# Minibinder design against a Chloroflexota ACT domain-containing protein

The target is an ACT domain-containing protein from a Chloroflexota bacterium.

Target sequence: MKQITVNVENEVGVIAGVTSVLSKNGINILSLSTEVMEDSGVIFITTEDEDHDKALWWLADAGYKAMTDETLVITMPDEPGALAKVAERFRDHDINIQSLHIINRAHGHTTVSLSTDNQDKARELVKDQLVTTSGN

Starting binder sequence: SLRFEARRLSREEARRLRERIREGGRLMLIHYREDNLLVSSDPEGRVYVFHGGRVYALDVSAREFNRAFQRDPERAIRLVREAVRRAQ

This is the structural model for those sequences.
Amino acid sequence: MKQITVNVENEVGVIAGVTSVLSKNGINILSLSTEVMEDSGVIFITTEDEDHDKALWWLADAGYKAMTDETLVITMPDEPGALAKVAERFRDHDINIQSLHIINRAHGHTTVSLSTDNQDKARELVKDQLVTTSGN
Amino acid sequence: SLRFEARRLSREEARRLRERIREGGRLMLIHYREDNLLVSSDPEGRVYVFHGGRVYALDVSAREFNRAFQRDPERAIRLVREAVRRAQ
């Protein structure tokens, strides 16, 4: 069962906003939990398997930073060419990037969530850049 | 000389696209997301850009977009932004 992770500002009503986007678009939430940090939070959501990609899409359309467990979350220096270097490394090993989300550009770093056509190999190539995602 | 062109969808066209997604008859793939920019494609490989509340159709297929993105992701996104700007 795939889990969706939504990175949010720690603001009143954000849980209701996220759940409203999904329910408004016909997506049933099977489970929801949260973890709150200083100025941010994480919402963990599971849906029916057939709804997983739609849920990610509707959350993205509404402006939420949503990820699936099947993505790699990595950091790099926040500078020109940093993402191109990652893409070049993947290309040199015959890995195609299928989806990429810029999660955050802050404190001199860019954090991205990405999926590829060979996640096991991609994970090995970027193991020193991985960010641990919360969840079970 | 890679160049993208975009066509802005009418409000009605954009509404119909979102209705098709909502009804579950199409799955949209997310290629790139940053702030108010979402690059996505349908199962037929048509590429749409969602930016600032508007929807644009790109003149390249998902395969062509992916090829450009793999070669130089920052340039590919710059080409998308330029195409959207011209089509606004």

All structures and binding outcomes here are computed predictions, with no measured affinities behind them.

Round 1. The binder substitutions His31Phe/Tyr32Leu are predicted to bind far worse than the parent sequence, meaning the best design so far, which is kept. In the parent's second strand, His31 makes a backbone hydrogen bond with target Leu100, and Tyr32 rests against target Leu100 and Ile102. Leucine may cover that hydrophobic pair less well, but the variant cannot be placed reliably, so the cause is uncertain.

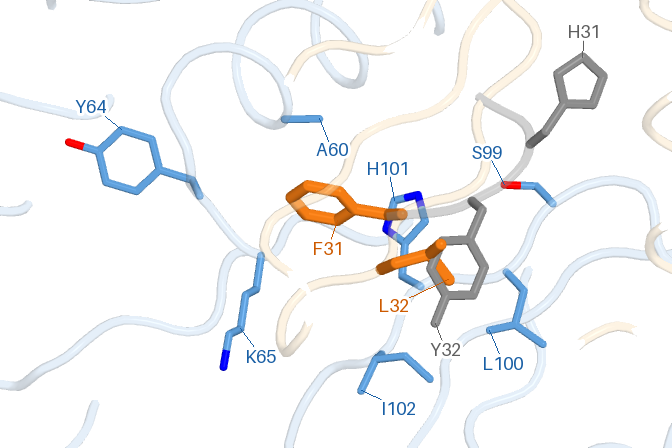
His31Phe/Tyr32Leu laid onto the parent's pose near target Leu100, His101 and Ile102, with old side chains gray, new ones orange and target residues blue. Here and below, any dashes link polar atoms that lie close in one sampled model; some don't hold up in repeat predictions, and the text doesn't count them.

Round 2. With Ile30Tyr/Glu34Asp, the modelled interface deteriorates. Binder Ile30 packs against target Trp57 and His101 and hydrogen-bonds through its backbone to Ser99, whereas tyrosine only grazes target Gln98 and Ser99. Asp34 still touches target Ile102 but loses the salt bridge to Arg105, plausibly because it is shorter than glutamate. The binder shifts, and its Leu27 and Leu38 leave target Lys54 and Trp57, respectively.

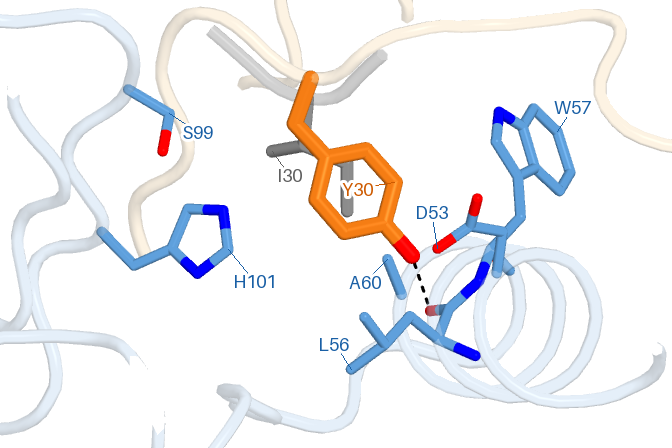
Ile30Tyr beside target Trp57, Ser99 and His101.

Round 3. Ile30Leu/Arg71Ser is computed to be highly unfavorable and yields no dependable pose. Leucine is as hydrophobic as isoleucine but branches differently, which may matter against target Trp57 and His101. Binder Arg71 bonds to target Arg91 through its backbone, which serine also has, so that contact offers no clear explanation.

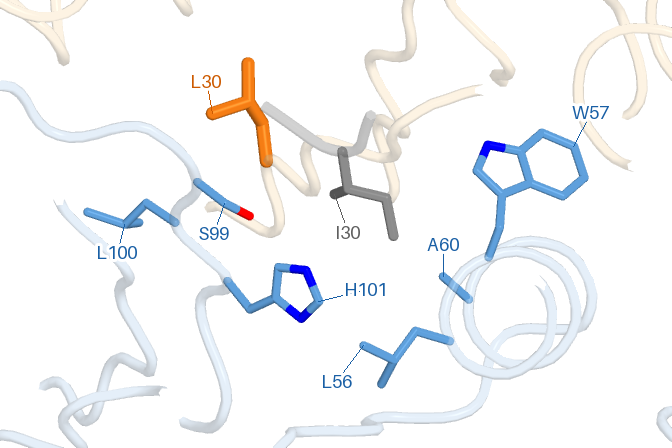
Ile30Leu laid onto the parent's pose near target Trp57, Ser99 and His101.

Round 4. Ile21Thr/Glu74Arg is predicted to be very harmful, leaving the binder's placement unresolved. Ile21, in the binder's first helix, lies against target Trp57 and Trp58, and threonine offers those rings less hydrophobic surface. Glu74, in the third helix, hydrogen-bonds to the backbone of target Gly81 and touches Leu83. Arginine reverses its charge and probably cannot take over that bond.

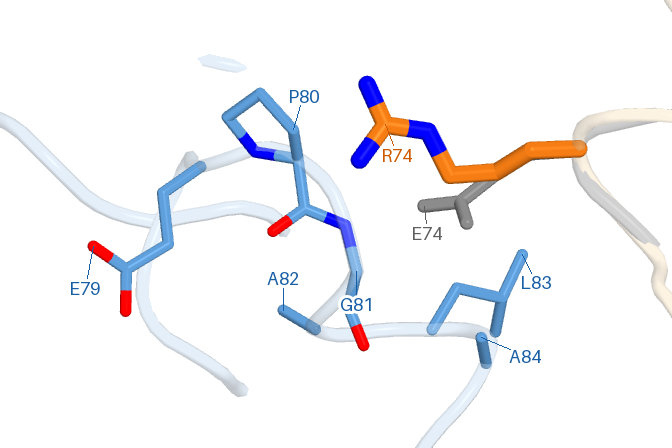
Glu74Arg laid onto the parent's pose near target Gly81, Leu83 and Ala84.

Round 5. The modelled interface deteriorates sharply with Phe69Trp/Gln70Arg, and no credible complex emerges. In the parent's second helix, Phe69 contacts target Leu100, while Gln70 sits against target Asn96 and Ile97 and hydrogen-bonds to the latter's backbone. Both replacements are larger, so crowding is a possible cause.

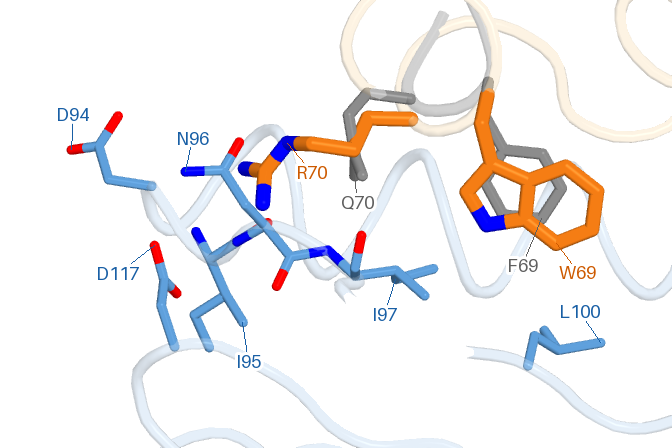
Phe69Trp/Gln70Arg laid onto the parent's pose near target Asn96, Ile97 and Leu100.

Round 6. Tyr32Asp/Leu38Trp is predicted to bind much worse, with no trustworthy pose. Aspartate puts a charge where the binder's ring covered target Leu100 and Ile102, and burying a charge is generally costly. Tryptophan may also be too bulky for the space that Leu38, on the binder's third strand, fills beside target Trp57 and Asp61.

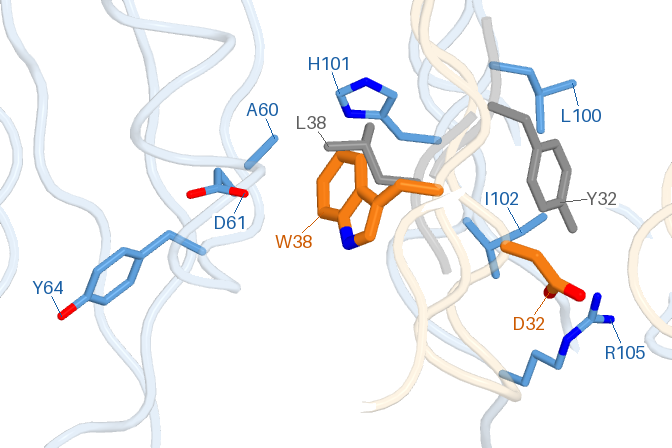
Tyr32Asp/Leu38Trp laid onto the parent's pose near target Asp61, Leu100 and Ile102.

Round 7. For Ile21Arg/Phe69Gly, the computed outcome is strongly unfavorable, and the binder finds no settled position. The pair alters hydrophobic contacts in separate helices, placing a charged group by target Trp57 and Trp58 and removing the ring that met target Leu100. Glycine could also destabilize the binder's second helix.

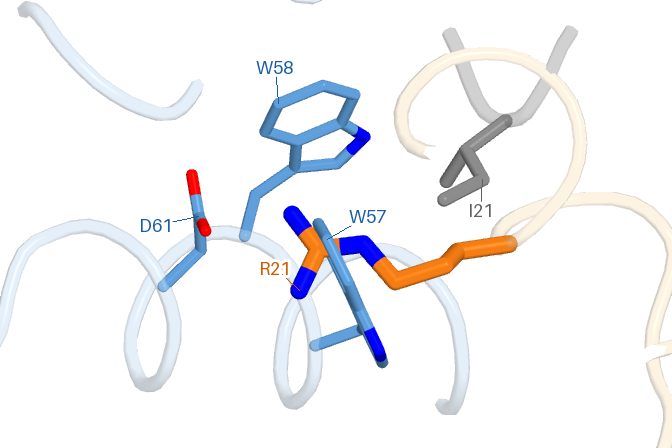
Ile21Arg laid onto the parent's pose near target Trp57, Trp58 and Asp61.

Round 8. Ile30Ser/Glu74His is predicted to be harmful. Binder Ser30 keeps the backbone bond to target Ser99 and adds a hydrogen bond to His101, but no longer packs against Trp57. His74 only brushes the target around Gly81 and Leu83, without glutamate's hydrogen bond. Binder Leu27 and Leu38 again lose target Lys54 and Trp57. The new polar contacts apparently do not make up for these losses.

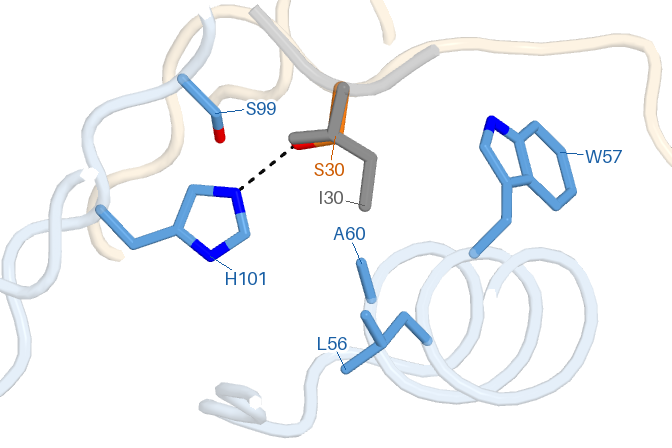
Ile30Ser beside target Trp57, Ser99 and His101.

Round 9. Arg22Ile/Arg71Leu makes the modelled interface deteriorate severely, to the point that no pose is convincing. Binder Arg22 hydrogen-bonds to target Asn25 and lies against Trp58, and isoleucine has neither its reach nor its polar tip. Binder Arg71 may matter beyond its backbone bond to target Arg91, but its share is unknown.

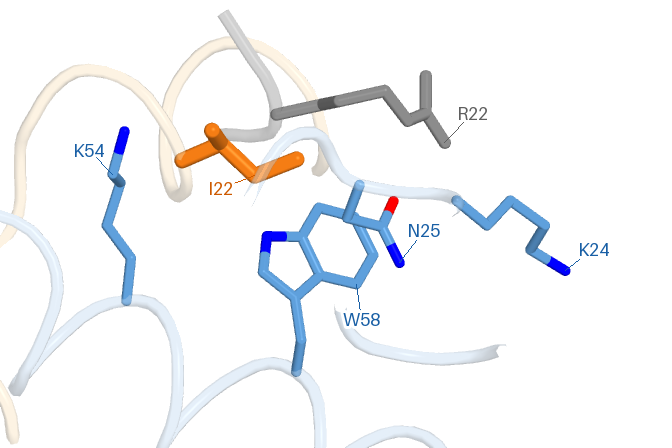
Arg22Ile laid onto the parent's pose near target Asn25 and Trp58.

Round 10. Tyr32Phe/Glu74Met is predicted to bind far worse and gives no reliable complex. Phenylalanine retains a ring for target Leu100 and Ile102, while methionine lacks the carboxylate that presumably bonds to the backbone of target Gly81. This casts suspicion on binder position 74, though a role for the tyrosine hydroxyl cannot be excluded.

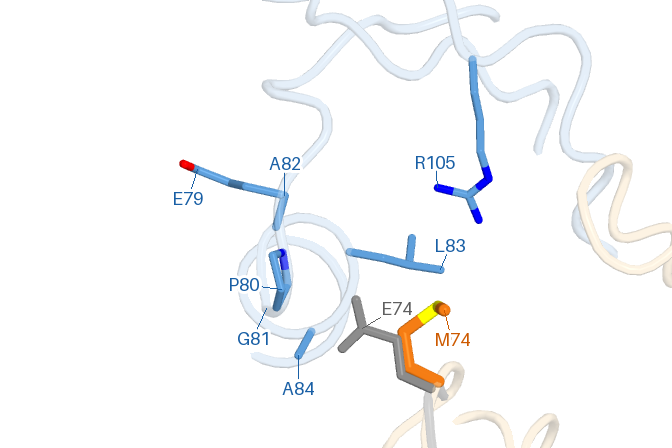
Glu74Met laid onto the parent's pose near target Gly81, Ala82 and Leu83.

Round 11. A large deterioration of the modelled interface follows Phe50Gln/Gln70Tyr, whose pose remains undetermined. Phe50, on the binder's fourth strand, is part of the hydrophobic cluster around target Trp57, which glutamine would make more polar. Tyrosine replaces a flexible amide with a rigid ring that may fit poorly by target Asn96 and Ile97.

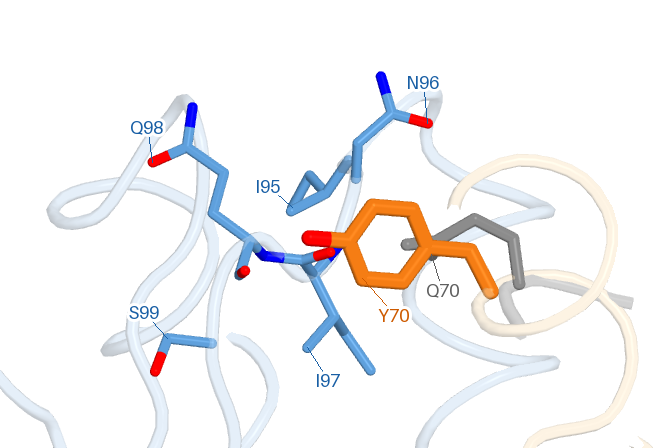
Gln70Tyr laid onto the parent's pose near target Asn96, Ile97 and Gln98.

Round 12. Arg33Ala/Gln70Tyr is computed to be very unfavorable, again without a dependable placement. Binder Arg33 pairs its backbone with target Leu100 and Ile102, while its side chain contacts Ala60 and His101 and hydrogen-bonds to the Ala60 backbone. Alanine cannot supply that side-chain bond. Tyr70 recurs from round 11, but with a second substitution each time, so its own effect is unclear.

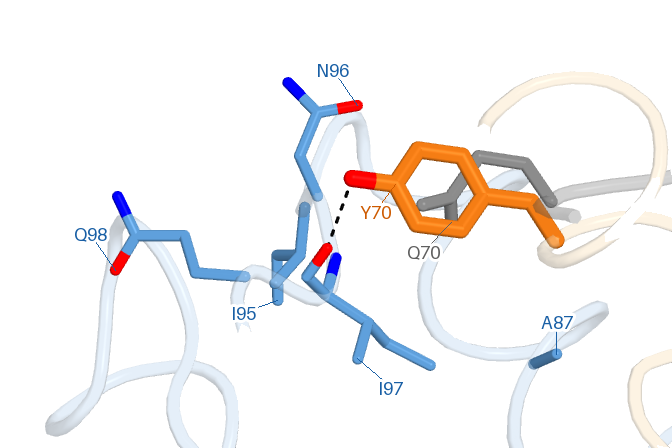
Gln70Tyr near target Ile95, Asn96 and Ile97.

Round 13. The pair Glu34Trp/Glu74Arg is predicted to be highly harmful, and the model cannot seat the binder with confidence. Tryptophan cannot form the salt bridge to target Arg105, and arginine repeats the charge reversal near target Gly81. Losing either acidic side chain could account for the result.

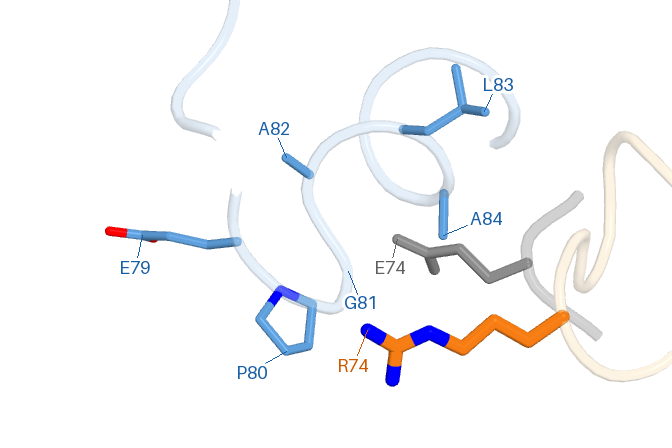
Glu74Arg near target Pro80, Gly81 and Leu83.

Round 14. With Leu27Lys/Leu38Met, the modelled interface improves, and this variant becomes the parent sequence. Leu27, in a binder loop, touched target Lys54, whereas lysine forms a salt bridge with neighboring Asp53. Met38 keeps target Trp57 and Asp61 and also reaches Ala60, perhaps because an unbranched chain adapts more easily than leucine or tryptophan. Elsewhere, binder Asp35 gains a salt bridge to target Lys65, and binder Gln70 adds contacts with target Arg91 and the Ile95 backbone. The gain cannot be assigned to either substitution alone.

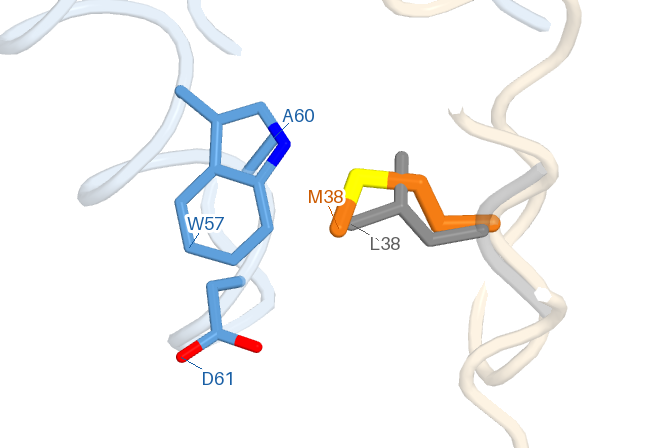
Leu38Met beside target Trp57, Ala60 and Asp61.

Round 15. Phe69Leu/Pro73Arg is predicted to bind much worse than the new parent and has no credible pose. Pro73, in the binder's third helix, nestles against target Leu83, Ala84 and Ala87, a nonpolar patch that seems ill suited to a long, charged side chain. Leucine at binder position 69 may also fit target Leu100 less closely than phenylalanine.

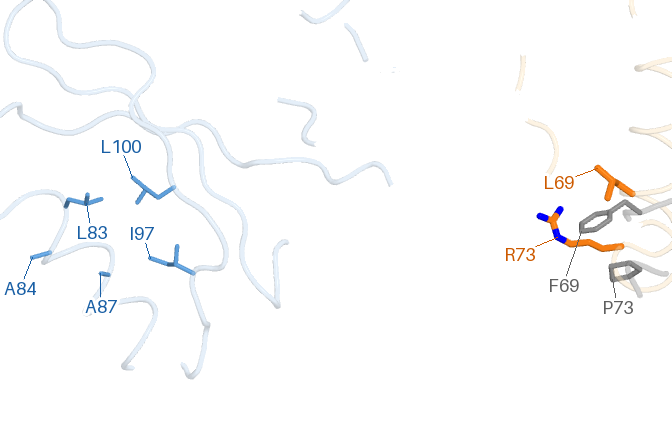
Phe69Leu/Pro73Arg laid onto the parent's pose near target Leu83, Ala84, Ala87 and Leu100.

Round 16. Arg33Tyr/Asp35Tyr causes the modelled interface to deteriorate greatly. Binder Tyr33 merely skims target Ile102, without the bonds to Ala60, Leu100 and Ile102. Tyr35 gives up the salt bridge to target Lys65 and finds no lasting partner. The binder moves, and its Leu29 now pairs with the backbone of target Gln98 and Leu100, suggesting that the strand has slipped. Binder Arg18 loses its salt bridge to target Asp61, and binder Ile21 leaves target Trp57.

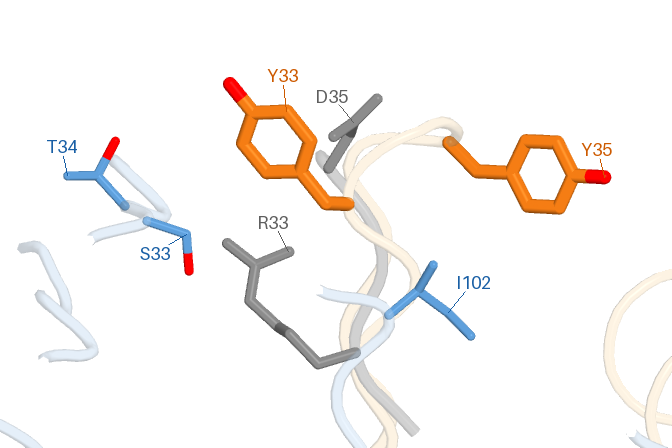
Arg33Tyr/Asp35Tyr near target Ser33, Thr34 and Ile102, with the old binder laid onto the new pose.

Round 17. Arg33His/Gln70Asn is predicted to bind far better and is carried forward as the parent sequence. Binder His33 preserves arginine's contacts with target Ala60, His101, Leu100 and Ile102, so a compact polar ring seems sufficient. Asn70 gives up the bond to the target Ile95 backbone but keeps those to Arg91 and Ile97, and now packs against Asn96 and Ile97 and hydrogen-bonds to Asn96. Binder Asn66 also gains a bond to the target Ile97 backbone. The shorter amide may let the helix sit more snugly, though neither substitution is tested alone.

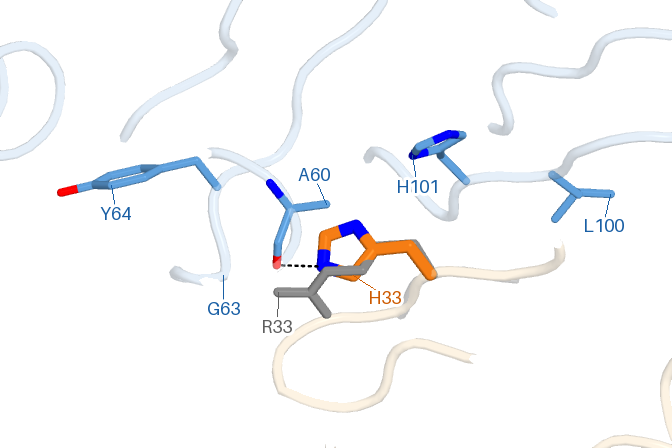
Arg33His beside target Ala60, Leu100 and His101.

Round 18. Glu34Gly/Phe50Tyr is computed to be strongly unfavorable, so the parent stays. Binder Gly34 hardly contacts target Ile102 and loses the salt bridge to Arg105. Tyr50 leaves target Trp57 and only brushes Asp61, possibly because its hydroxyl suits the hydrophobic cluster poorly. Binder Asp35 switches from target Lys65 to Arg105, binder Lys27 loses its salt bridge to target Asp53, and binder His33 loses its bond to target Ala60.

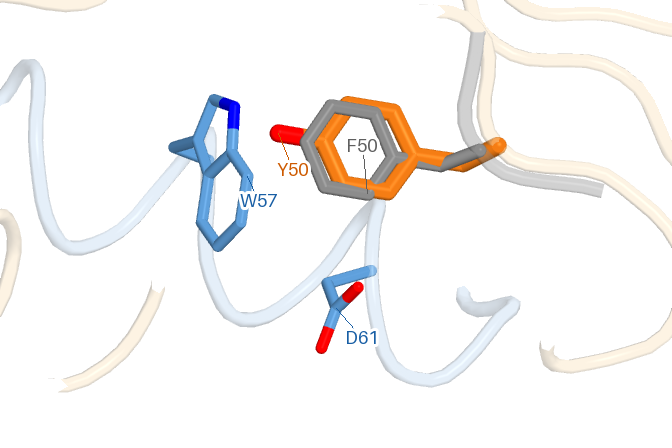
Phe50Tyr beside target Trp57 and Asp61.

The best design overall comes from round 17 and carries Leu27Lys/Arg33His/Leu38Met/Gln70Asn. It is predicted to bind far better than the starting binder, with a confidently modelled interface.

Final binder sequence: SLRFEARRLSREEARRLRERIREGGRKMLIHYHEDNLMVSSDPEGRVYVFHGGRVYALDVSAREFNRAFNRDPERAIRLVREAVRRAQ

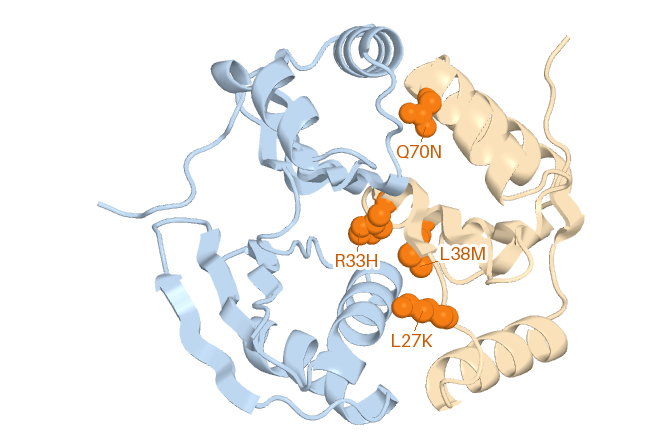
The final complex, with the target pale blue, the binder pale orange and the side chains of Leu27Lys/Arg33His/Leu38Met/Gln70Asn as orange spheres.

The predictions favor a binder strand that pairs with target Leu100 and Ile102 through positions 31 and 33, with Tyr32 and Phe69 covering Leu100. They also favor hydrophobic side chains around target Trp57, supplied by binder Ile21, Met28, Ile30, Met38 and Phe50, and the compact Pro73 against target Leu83, Ala84 and Ala87.

Around that core, the favored binder has complementary charges: Arg18 for target Asp61, Lys27 for target Asp53, Glu34 for target Arg105 and Asp35 for target Lys65. Hydrogen bonds come from binder Arg22 to target Asn25, His33 to target Ala60, Asn66 and Asn70 to target Asn96 and Ile97, and Glu74 to the backbone of target Gly81 and Leu83.

Since every substitution comes paired with another, advice on single positions is an inference. The predictions argue against large side chains at binder position 70, alanine or tyrosine at 33, tryptophan at 38, polar replacements at 21 and 50, and any of the tested changes to Ile30, Tyr32, Glu34, Phe69 or Glu74.